# Mutations at the interface of a nanobody with a lactoylglutathione lyase family enzyme

The target was a catechol 2,3-dioxygenase-like lactoylglutathione lyase family enzyme from Bacteroidota.

Target sequence: MKLNHINLPVTDVAASIIFFEQYFNFKCVEIKGDNLLAVLQGSDSFTLVLMANSFNRKGNSAYPDAFHIGFFVENRDKVMDMYNRLLAGGYAMEHPPGSLRGSYGFYFNAPGNLLTEITCHV

Starting nanobody (VHH), numbered sequentially along the chain: QLQLVESGGGLVQAGGSMRLSCAASGSYTRSETGWHRQAPGKQRELVAAISRVETKYDDSVKGRFTISRDNTKNTVYLQMNSLKVEDTAVYYCARFVLRGDDIDEYWGQGTQVTVSS

Here is the predicted structure of the unmutated complex.
Amino acid sequence: MKLNHINLPVTDVAASIIFFEQYFNFKCVEIKGDNLLAVLQGSDSFTLVLMANSFNRKGNSAYPDAFHIGFFVENRDKVMDMYNRLLAGGYAMEHPPGSLRGSYGFYFNAPGNLLTEITCHV
Amino acid sequence: QLQLVESGGGLVQAGGSMRLSCAASGSYTRSETGWHRQAPGKQRELVAAISRVETKYDDSVKGRFTISRDNTKNTVYLQMNSLKVEDTAVYYCARFVLRGDDIDEYWGQGTQVTVSS
Repeated sequence: MKLNHINLPVTDVAASIIFFEQYFNFKCVEIKGDNLLAVLQGSDSFTLVLMANSFNRKGNSAYPDAFHIGFFVENRDKVMDMYNRLLAGGYAMEHPPGSLRGSYGFYFNAPGNLLTEITCHV
Repeated sequence: QLQLVESGGGLVQAGGSMRLSCAASGSYTRSETGWHRQAPGKQRELVAAISRVETKYDDSVKGRFTISRDNTKNTVYLQMNSLKVEDTAVYYCARFVLRGDDIDEYWGQGTQVTVSS
């Protein structure tokens, strides 16, 4: 059994497509409903489904405070490369990369206040 | 078996008002319902949409058009005020329903709105 996909509600599907393609090498393979849903292909046959908050059953539009997603990169140099790319792209990070529970990395807010972690093994 | 039944179009003078109705049988949860319009020679464009989370408006209609929903009648309304000649188009009711990781699209037949000067 392997985790094969997630369905991620987002504030702006079109903006999130651009973000995940640019920074995390996803490939958008399908867009439906005038940017209401998008299917993105990642590494290792992982599928990311982006959907508009319009479809949230309870009418909520914010993530819980503890909710986040994480990406592993190869090493500390790659963590720093991602940090610098995101900073150049206008993303504010509260802290530079550092130690995180035996990993090395940082957090930032992806589009729609999506807390995102980028780390490597040390 | 979702069906969309549109009504309310016609001819109106500039500055006037008109209300469009879209009766949509079936569940309204996990869906977005709204109005798109197509003027001659132009692409179809979103006018307004409503879901459980929010309402959306094209910038050209903000402050003039109001979308609303009557859940007891399964009907979505578009109240169009201060109509302009450029609002002339065929207006389509559309509903997008989330089904797993996919969206089912439903479109009405369209109703002509003509704004005369």

Nothing was measured experimentally; all structures and effects on binding were computational predictions.

## The target's strands and the Ser54 helix

For binding to the target, p.Asp101Ser was predicted to be neutral. In the starting design, which served as the first incumbent, Asp101 of CDR3 formed hydrogen bonds with target His5 and Asn7 and lay against Val49, all strand residues. The serine could not be placed reliably. The aspartate's contacts therefore seemed to bring little net benefit, though the mutant offered no advantage and was not adopted.

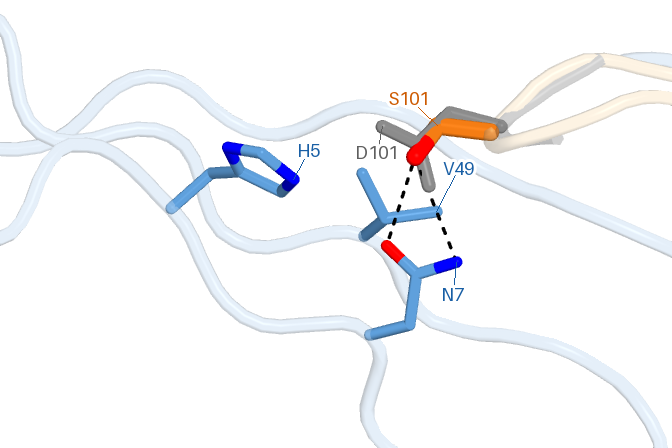
Binder mutation p.Asp101Ser, with the old side chain in gray, the new one in orange, and target His5, Asn7 and Val49 in blue. The close-ups each come from a single predicted structure, whose polar contacts are dashed; the discussion ignores those that don't recur across predictions.

With p.Glu32Trp in CDR1, computed target engagement was comparable to that of the incumbent. Like glutamate, tryptophan touched target Leu36 and Ser54 and hydrogen-bonded to Ser54. It also reached target Phe55, while binder Glu54 gained packing and a hydrogen bond with Ser54. The more extensive contact brought no evident gain, and Glu32 stayed.

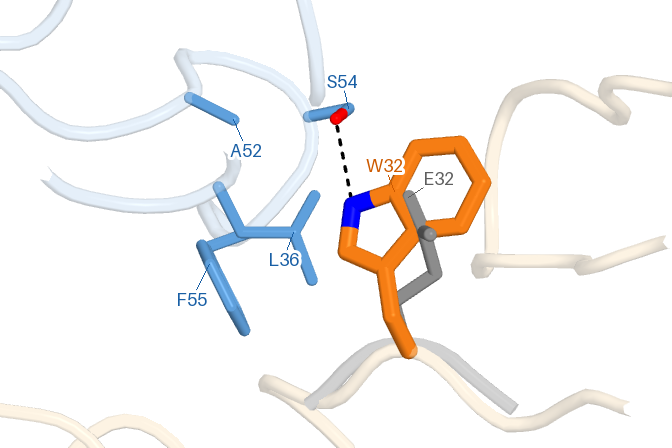
Binder mutation p.Glu32Trp beside target Leu36, Ala52, Ser54 and Phe55.

For the binder carrying p.Ser51Arg, modelled association was disfavored relative to the incumbent. The small CDR2 serine had rested against Ser54 in the target helix, whereas the arginine had no well-defined position. A long, charged side chain was probably difficult to accommodate so near the helix.

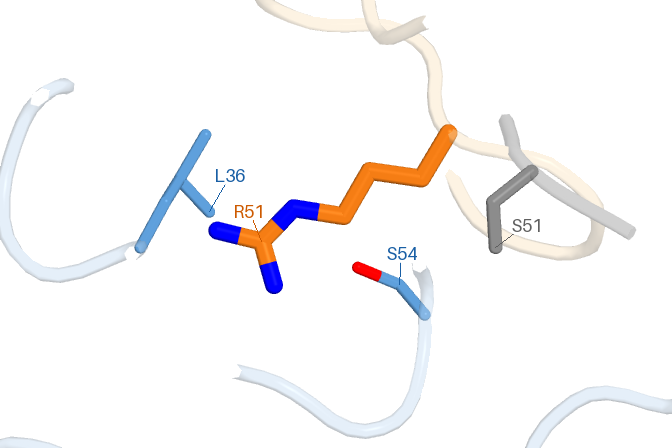
Binder mutation p.Ser51Arg with target Leu36 and Ser54.

## The binder loops around target Phe55, Arg57 and Asn7

The CDR1 mutation p.Arg30Gly was predicted to benefit binding. Both arginine and glycine only grazed target Phe55 and Arg57, but in the mutant the neighboring binder Thr29 settled against Arg57. Removing a positive charge near Arg57 may have eased repulsion, or glycine's flexibility may have let the loop approach more closely. This mutant became the incumbent.

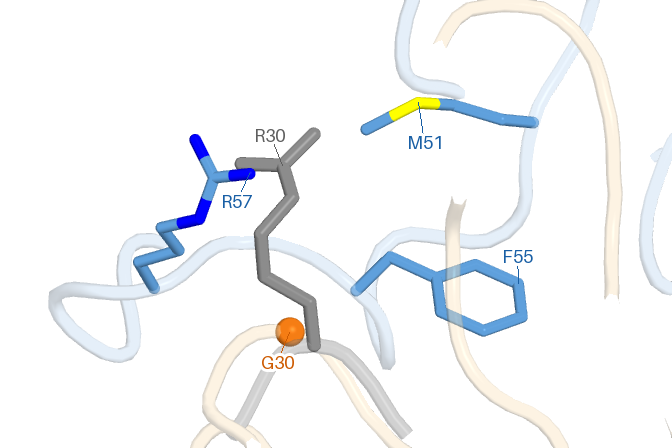
Binder mutation p.Arg30Gly near target Met51, Phe55 and Arg57.

The expected effect of p.Arg52Tyr was to reduce target engagement relative to the new incumbent. Arg52 of CDR2 had hydrogen-bonded to the backbone of target Arg57; tyrosine merely lay against that residue, and binder Ile103 lost contact with target Leu36. The rigid ring appeared less suited to this target loop than a flexible hydrogen-bond donor.

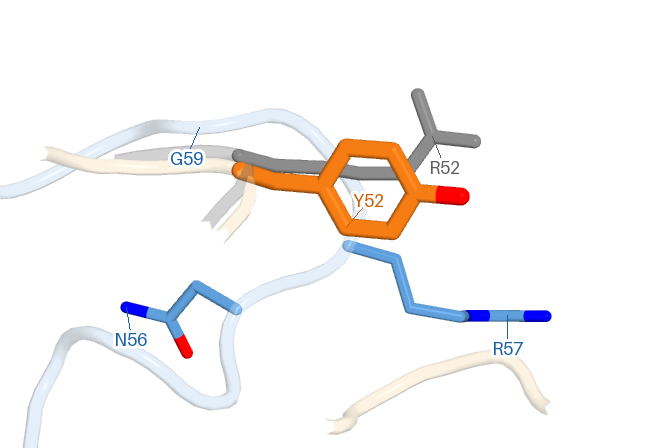
Binder mutation p.Arg52Tyr alongside target Asn56, Arg57 and Gly59.

For the p.Ser31Ile mutant, computed association was less favorable than for the incumbent. Ser31 of CDR1 had made only marginal contact with target Ser54 and Phe55, and the placement of isoleucine was uncertain. The contacts did not explain the decline, although a bulky, β-branched residue might have disturbed the loop.

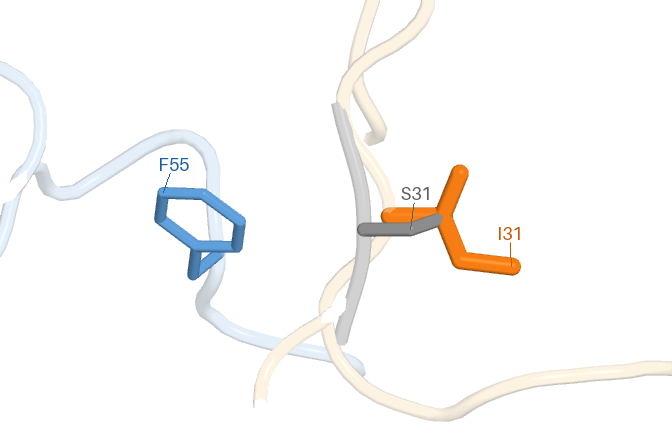
Binder mutation p.Ser31Ile with target Phe55.

In CDR3, p.Gly100Tyr was detrimental to predicted binding. The backbone of Gly100 had formed a hydrogen bond with target Asn7, but no dependable position emerged for tyrosine. Glycine permits backbone angles that are costly for other residues, so the loop may have needed its flexibility or its small size. The incumbent still carried p.Arg30Gly alone.

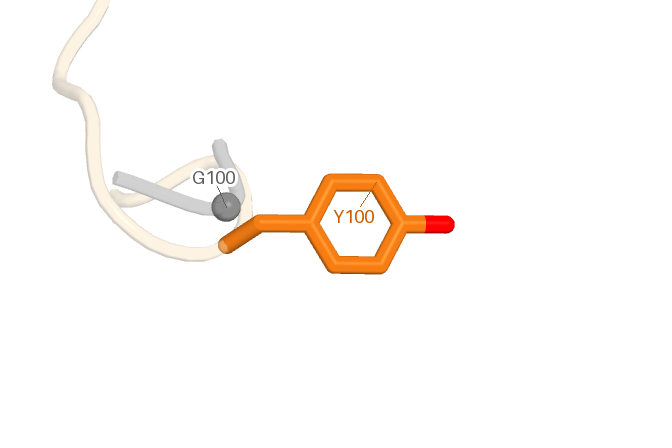
Binder mutation p.Gly100Tyr, with no target residue close enough to be drawn.

With p.Thr29Glu, modelled target engagement improved over the incumbent. Glutamate preserved the threonine's packing against target Arg57 and added a salt bridge to it. Elsewhere, binder Arg52 came to lie against target Lys58 and Gly59, while binder Ile103 lost contact with target Leu36. Charge complementarity was a plausible cause, since this mutation, like p.Arg30Gly, made CDR1 less positive beside a basic target loop. Both mutations were carried forward.

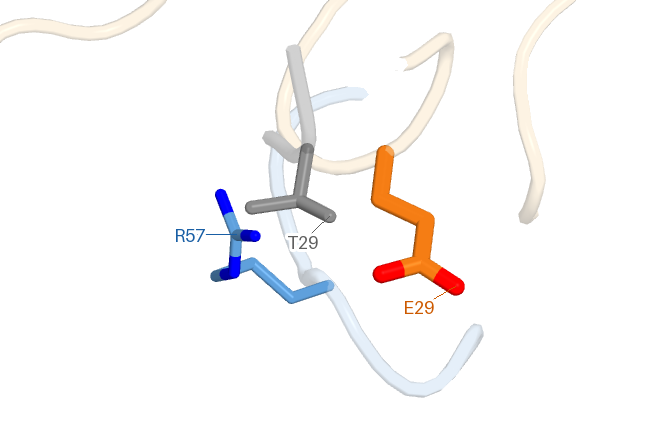
Binder mutation p.Thr29Glu beside target Arg57.

For the binder carrying p.Leu98Arg, predicted association was strongly favored over the incumbent. Leu98 of CDR3 had packed against target Met51 and Phe55. Arginine kept those contacts, extended to Arg57 and hydrogen-bonded to the Phe55 backbone, while its own backbone bonded to Arg57. Binder Asp101 gained packing against target Asn7, whereas binder Gly100 lost its bond to Asn7 and binder Asp102 its packing against target Lys32.

Arginine's aliphatic stem could stand in for leucine while its tip donated hydrogen bonds. The new interactions apparently outweighed both the losses and the nearby like charge of target Arg57. This mutant became the incumbent.

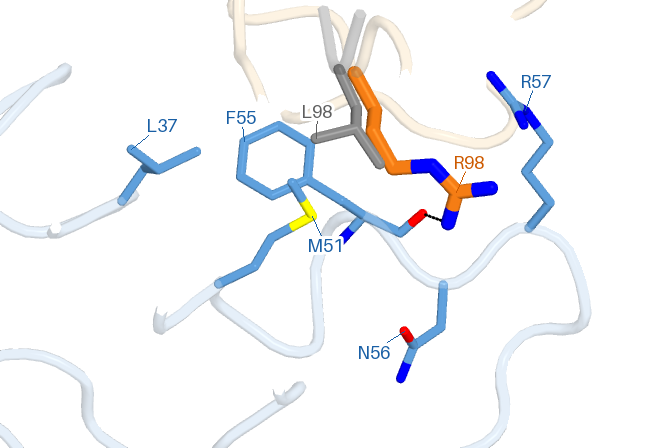
Binder mutation p.Leu98Arg among target Leu37, Met51, Phe55, Asn56 and Arg57.

## The patch beside target Lys32 and the CDR2 flank

The mutation p.Ile103Arg was predicted to be highly detrimental to binding. Ile103 of CDR3 had nestled against target Lys32, Leu37 and Phe55, and its replacement could not be positioned with confidence. Arginine probably suited this patch poorly because it brought a charge onto nonpolar surface and next to a positive lysine.

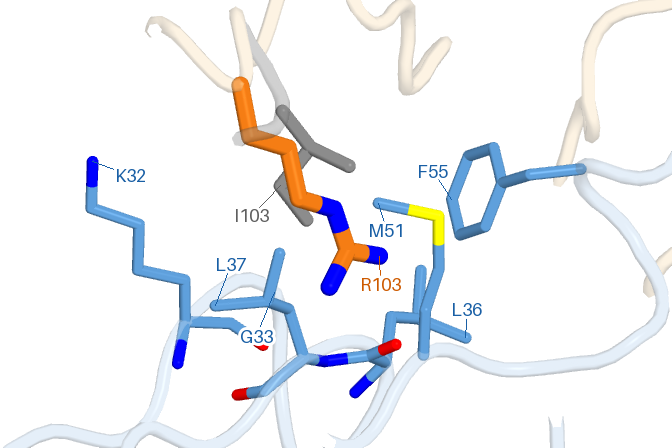
Binder mutation p.Ile103Arg, overlaid on the earlier design's pose, with target Lys32, Gly33, Leu36, Leu37, Met51 and Phe55.

The computed effect of p.Arg52Trp was weaker target engagement than in the incumbent. By this stage binder Arg52 lay along target Lys58 and Gly59, and tryptophan exchanged those contacts for packing against Arg57. Tyrosine had ended up against the same residue, suggesting that an aromatic ring there could not replace arginine's interactions with the loop.

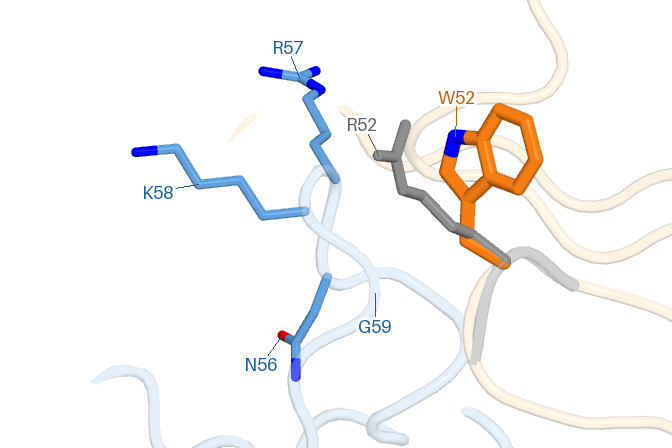
Binder mutation p.Arg52Trp alongside target Asn56, Arg57, Lys58 and Gly59.

For the p.Lys56Gln mutant, modelled association was disfavored relative to the incumbent. Lys56 of CDR2 had only brushed target Leu36 and Ser54, and glutamine made no persistent contact with the target. So small a difference in contact did not account for the result. The lysine was retained.

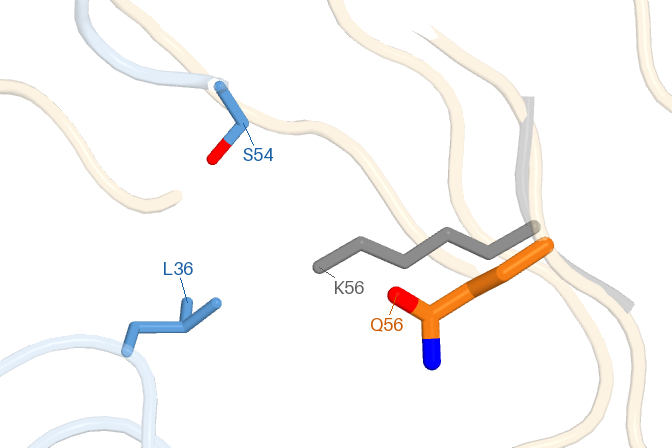
Binder mutation p.Lys56Gln near target Leu36 and Ser54.

## The surfaces around target Phe55 and Gly59

For binding to the target, p.Arg98Pro was predicted to be severely detrimental. Proline still touched target Met51 and Phe55 but lost the hydrogen bonds and the packing against Arg57. Binder Glu29, Glu32 and Val53 also ceased to pack against target Arg57, Ser54 and Asn53, respectively. Proline lacks both a backbone amide hydrogen and a polar tip, and its ring may have distorted CDR3. Together with the earlier leucine, it suggested that nonpolar contact supplied only part of what this site could offer. Arg98 stayed.

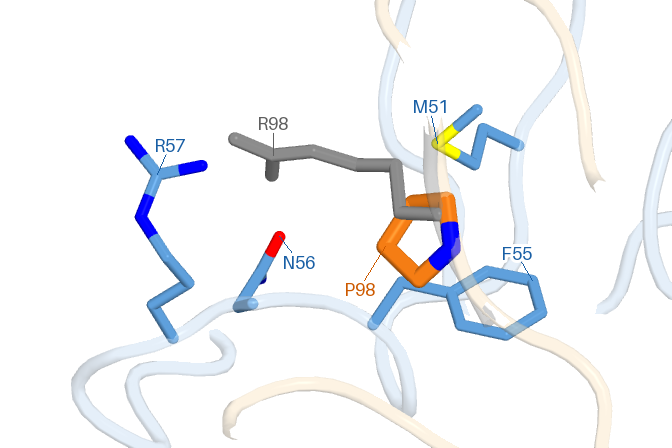
Binder mutation p.Arg98Pro with target Met51, Phe55, Asn56 and Arg57.

With p.Val97Arg, expected target engagement was comparable to that of the incumbent. Both side chains made only glancing contact with target Phe55, which probably explained why this CDR3 position tolerated such a change in size and charge. The mutation was not carried forward.

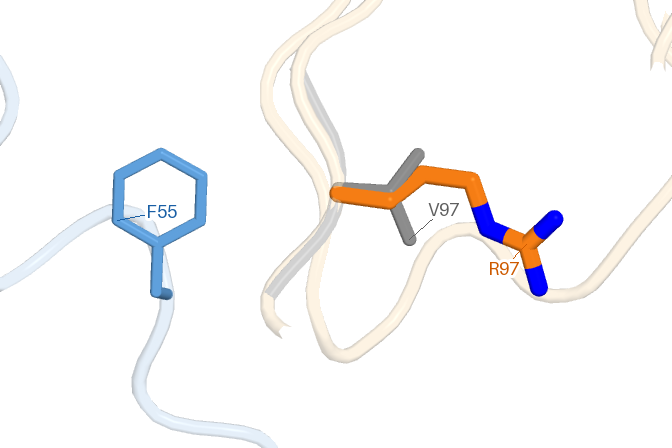
Binder mutation p.Val97Arg near target Phe55.

For the binder carrying p.Val53Arg, computed association was less favorable than for the incumbent. Val53 of CDR2 had fitted against target Asn53, Ser54 and Gly59, where the helix met the loop. Arginine retained only Gly59, adding a hydrogen bond to its backbone. Binder Asp101 gained a hydrogen bond to target His5, but binder Glu32 lost its packing against Ser54. The new bonds seemingly failed to compensate for a looser fit against the helix.

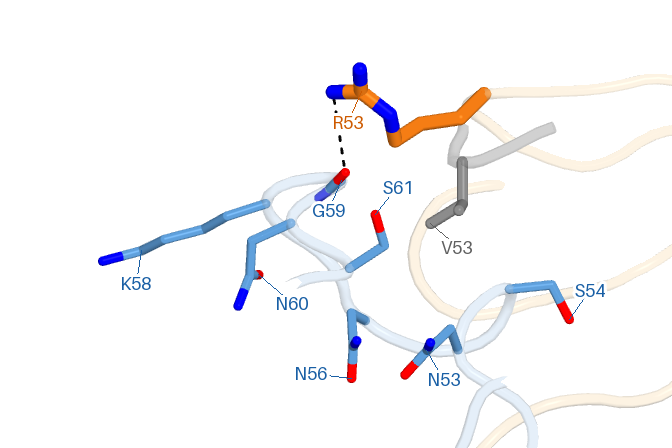
Binder mutation p.Val53Arg among target Asn53, Ser54, Asn56, Lys58, Gly59, Asn60 and Ser61.

The CDR3 mutation p.Phe96Ile was detrimental to predicted binding. Phenylalanine had spanned target Gly33, Leu36 and Phe55, whereas isoleucine reached only the latter two. Binder Glu105 gained a hydrogen bond to the Gly33 backbone, but this apparently did not make up for the broad aromatic ring. The incumbent was unchanged.

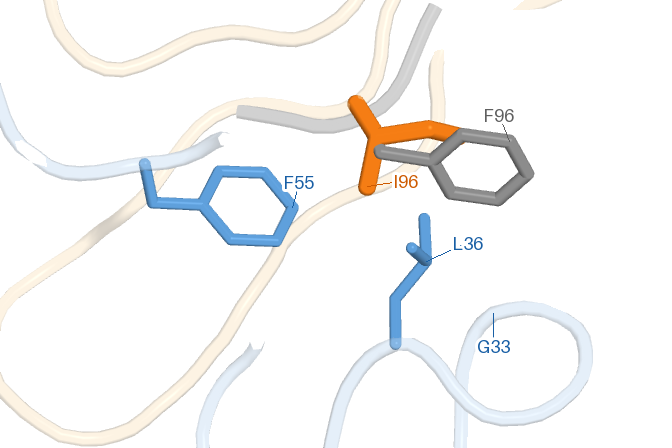
Binder mutation p.Phe96Ile beside target Gly33, Leu36 and Phe55.

## The interface as a whole

The best design carried p.Thr29Glu/p.Arg30Gly/p.Leu98Arg. Its predicted binding was far better than that of the starting nanobody, and its interface was modelled with confidence.

Final sequence: QLQLVESGGGLVQAGGSMRLSCAASGSYEGSETGWHRQAPGKQRELVAAISRVETKYDDSVKGRFTISRDNTKNTVYLQMNSLKVEDTAVYYCARFVRRGDDIDEYWGQGTQVTVSS

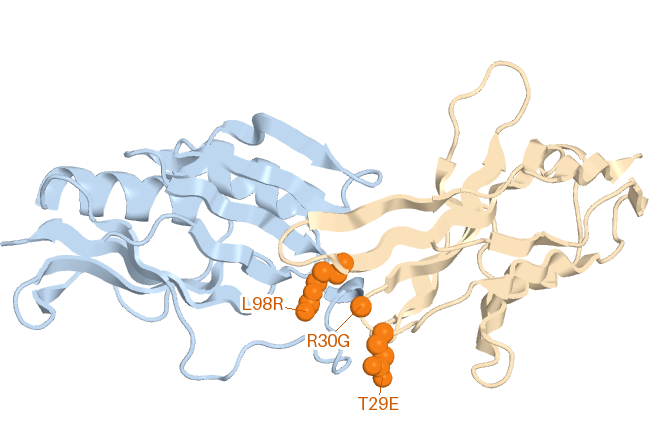
The final complex, with the target in pale blue, the binder in pale orange and the side chains that differ from the start as orange spheres.

The predictions favored a binder that surrounded target Phe55 with three CDR3 side chains: an aromatic ring at position 96, a nonpolar branched residue at 103, and an arginine at 98 that combined packing with hydrogen bonding. Near target Arg57, they favored a less positive CDR1, with Gly30 and Glu29, although the final model retained only the glutamate's packing and not its salt bridge. In CDR2, compact Ser51 and Val53 suited the helix, and flexible Arg52 suited the adjoining loop. Binder Glu32 hydrogen-bonded to target Ser54, and binder Asp102, which was never mutated, formed a salt bridge with target Lys32.

The changes most strongly disfavored by the predictions were proline at binder position 98 and arginine at 103. Also disfavored were arginine at 51 or 53, aromatic rings at 52, isoleucine at 31 or 96, tyrosine at 100 and glutamine at 56. The substitutions tried at 32, 97 and 101 made little computed difference, and additional contacts alone did not ensure better predicted binding.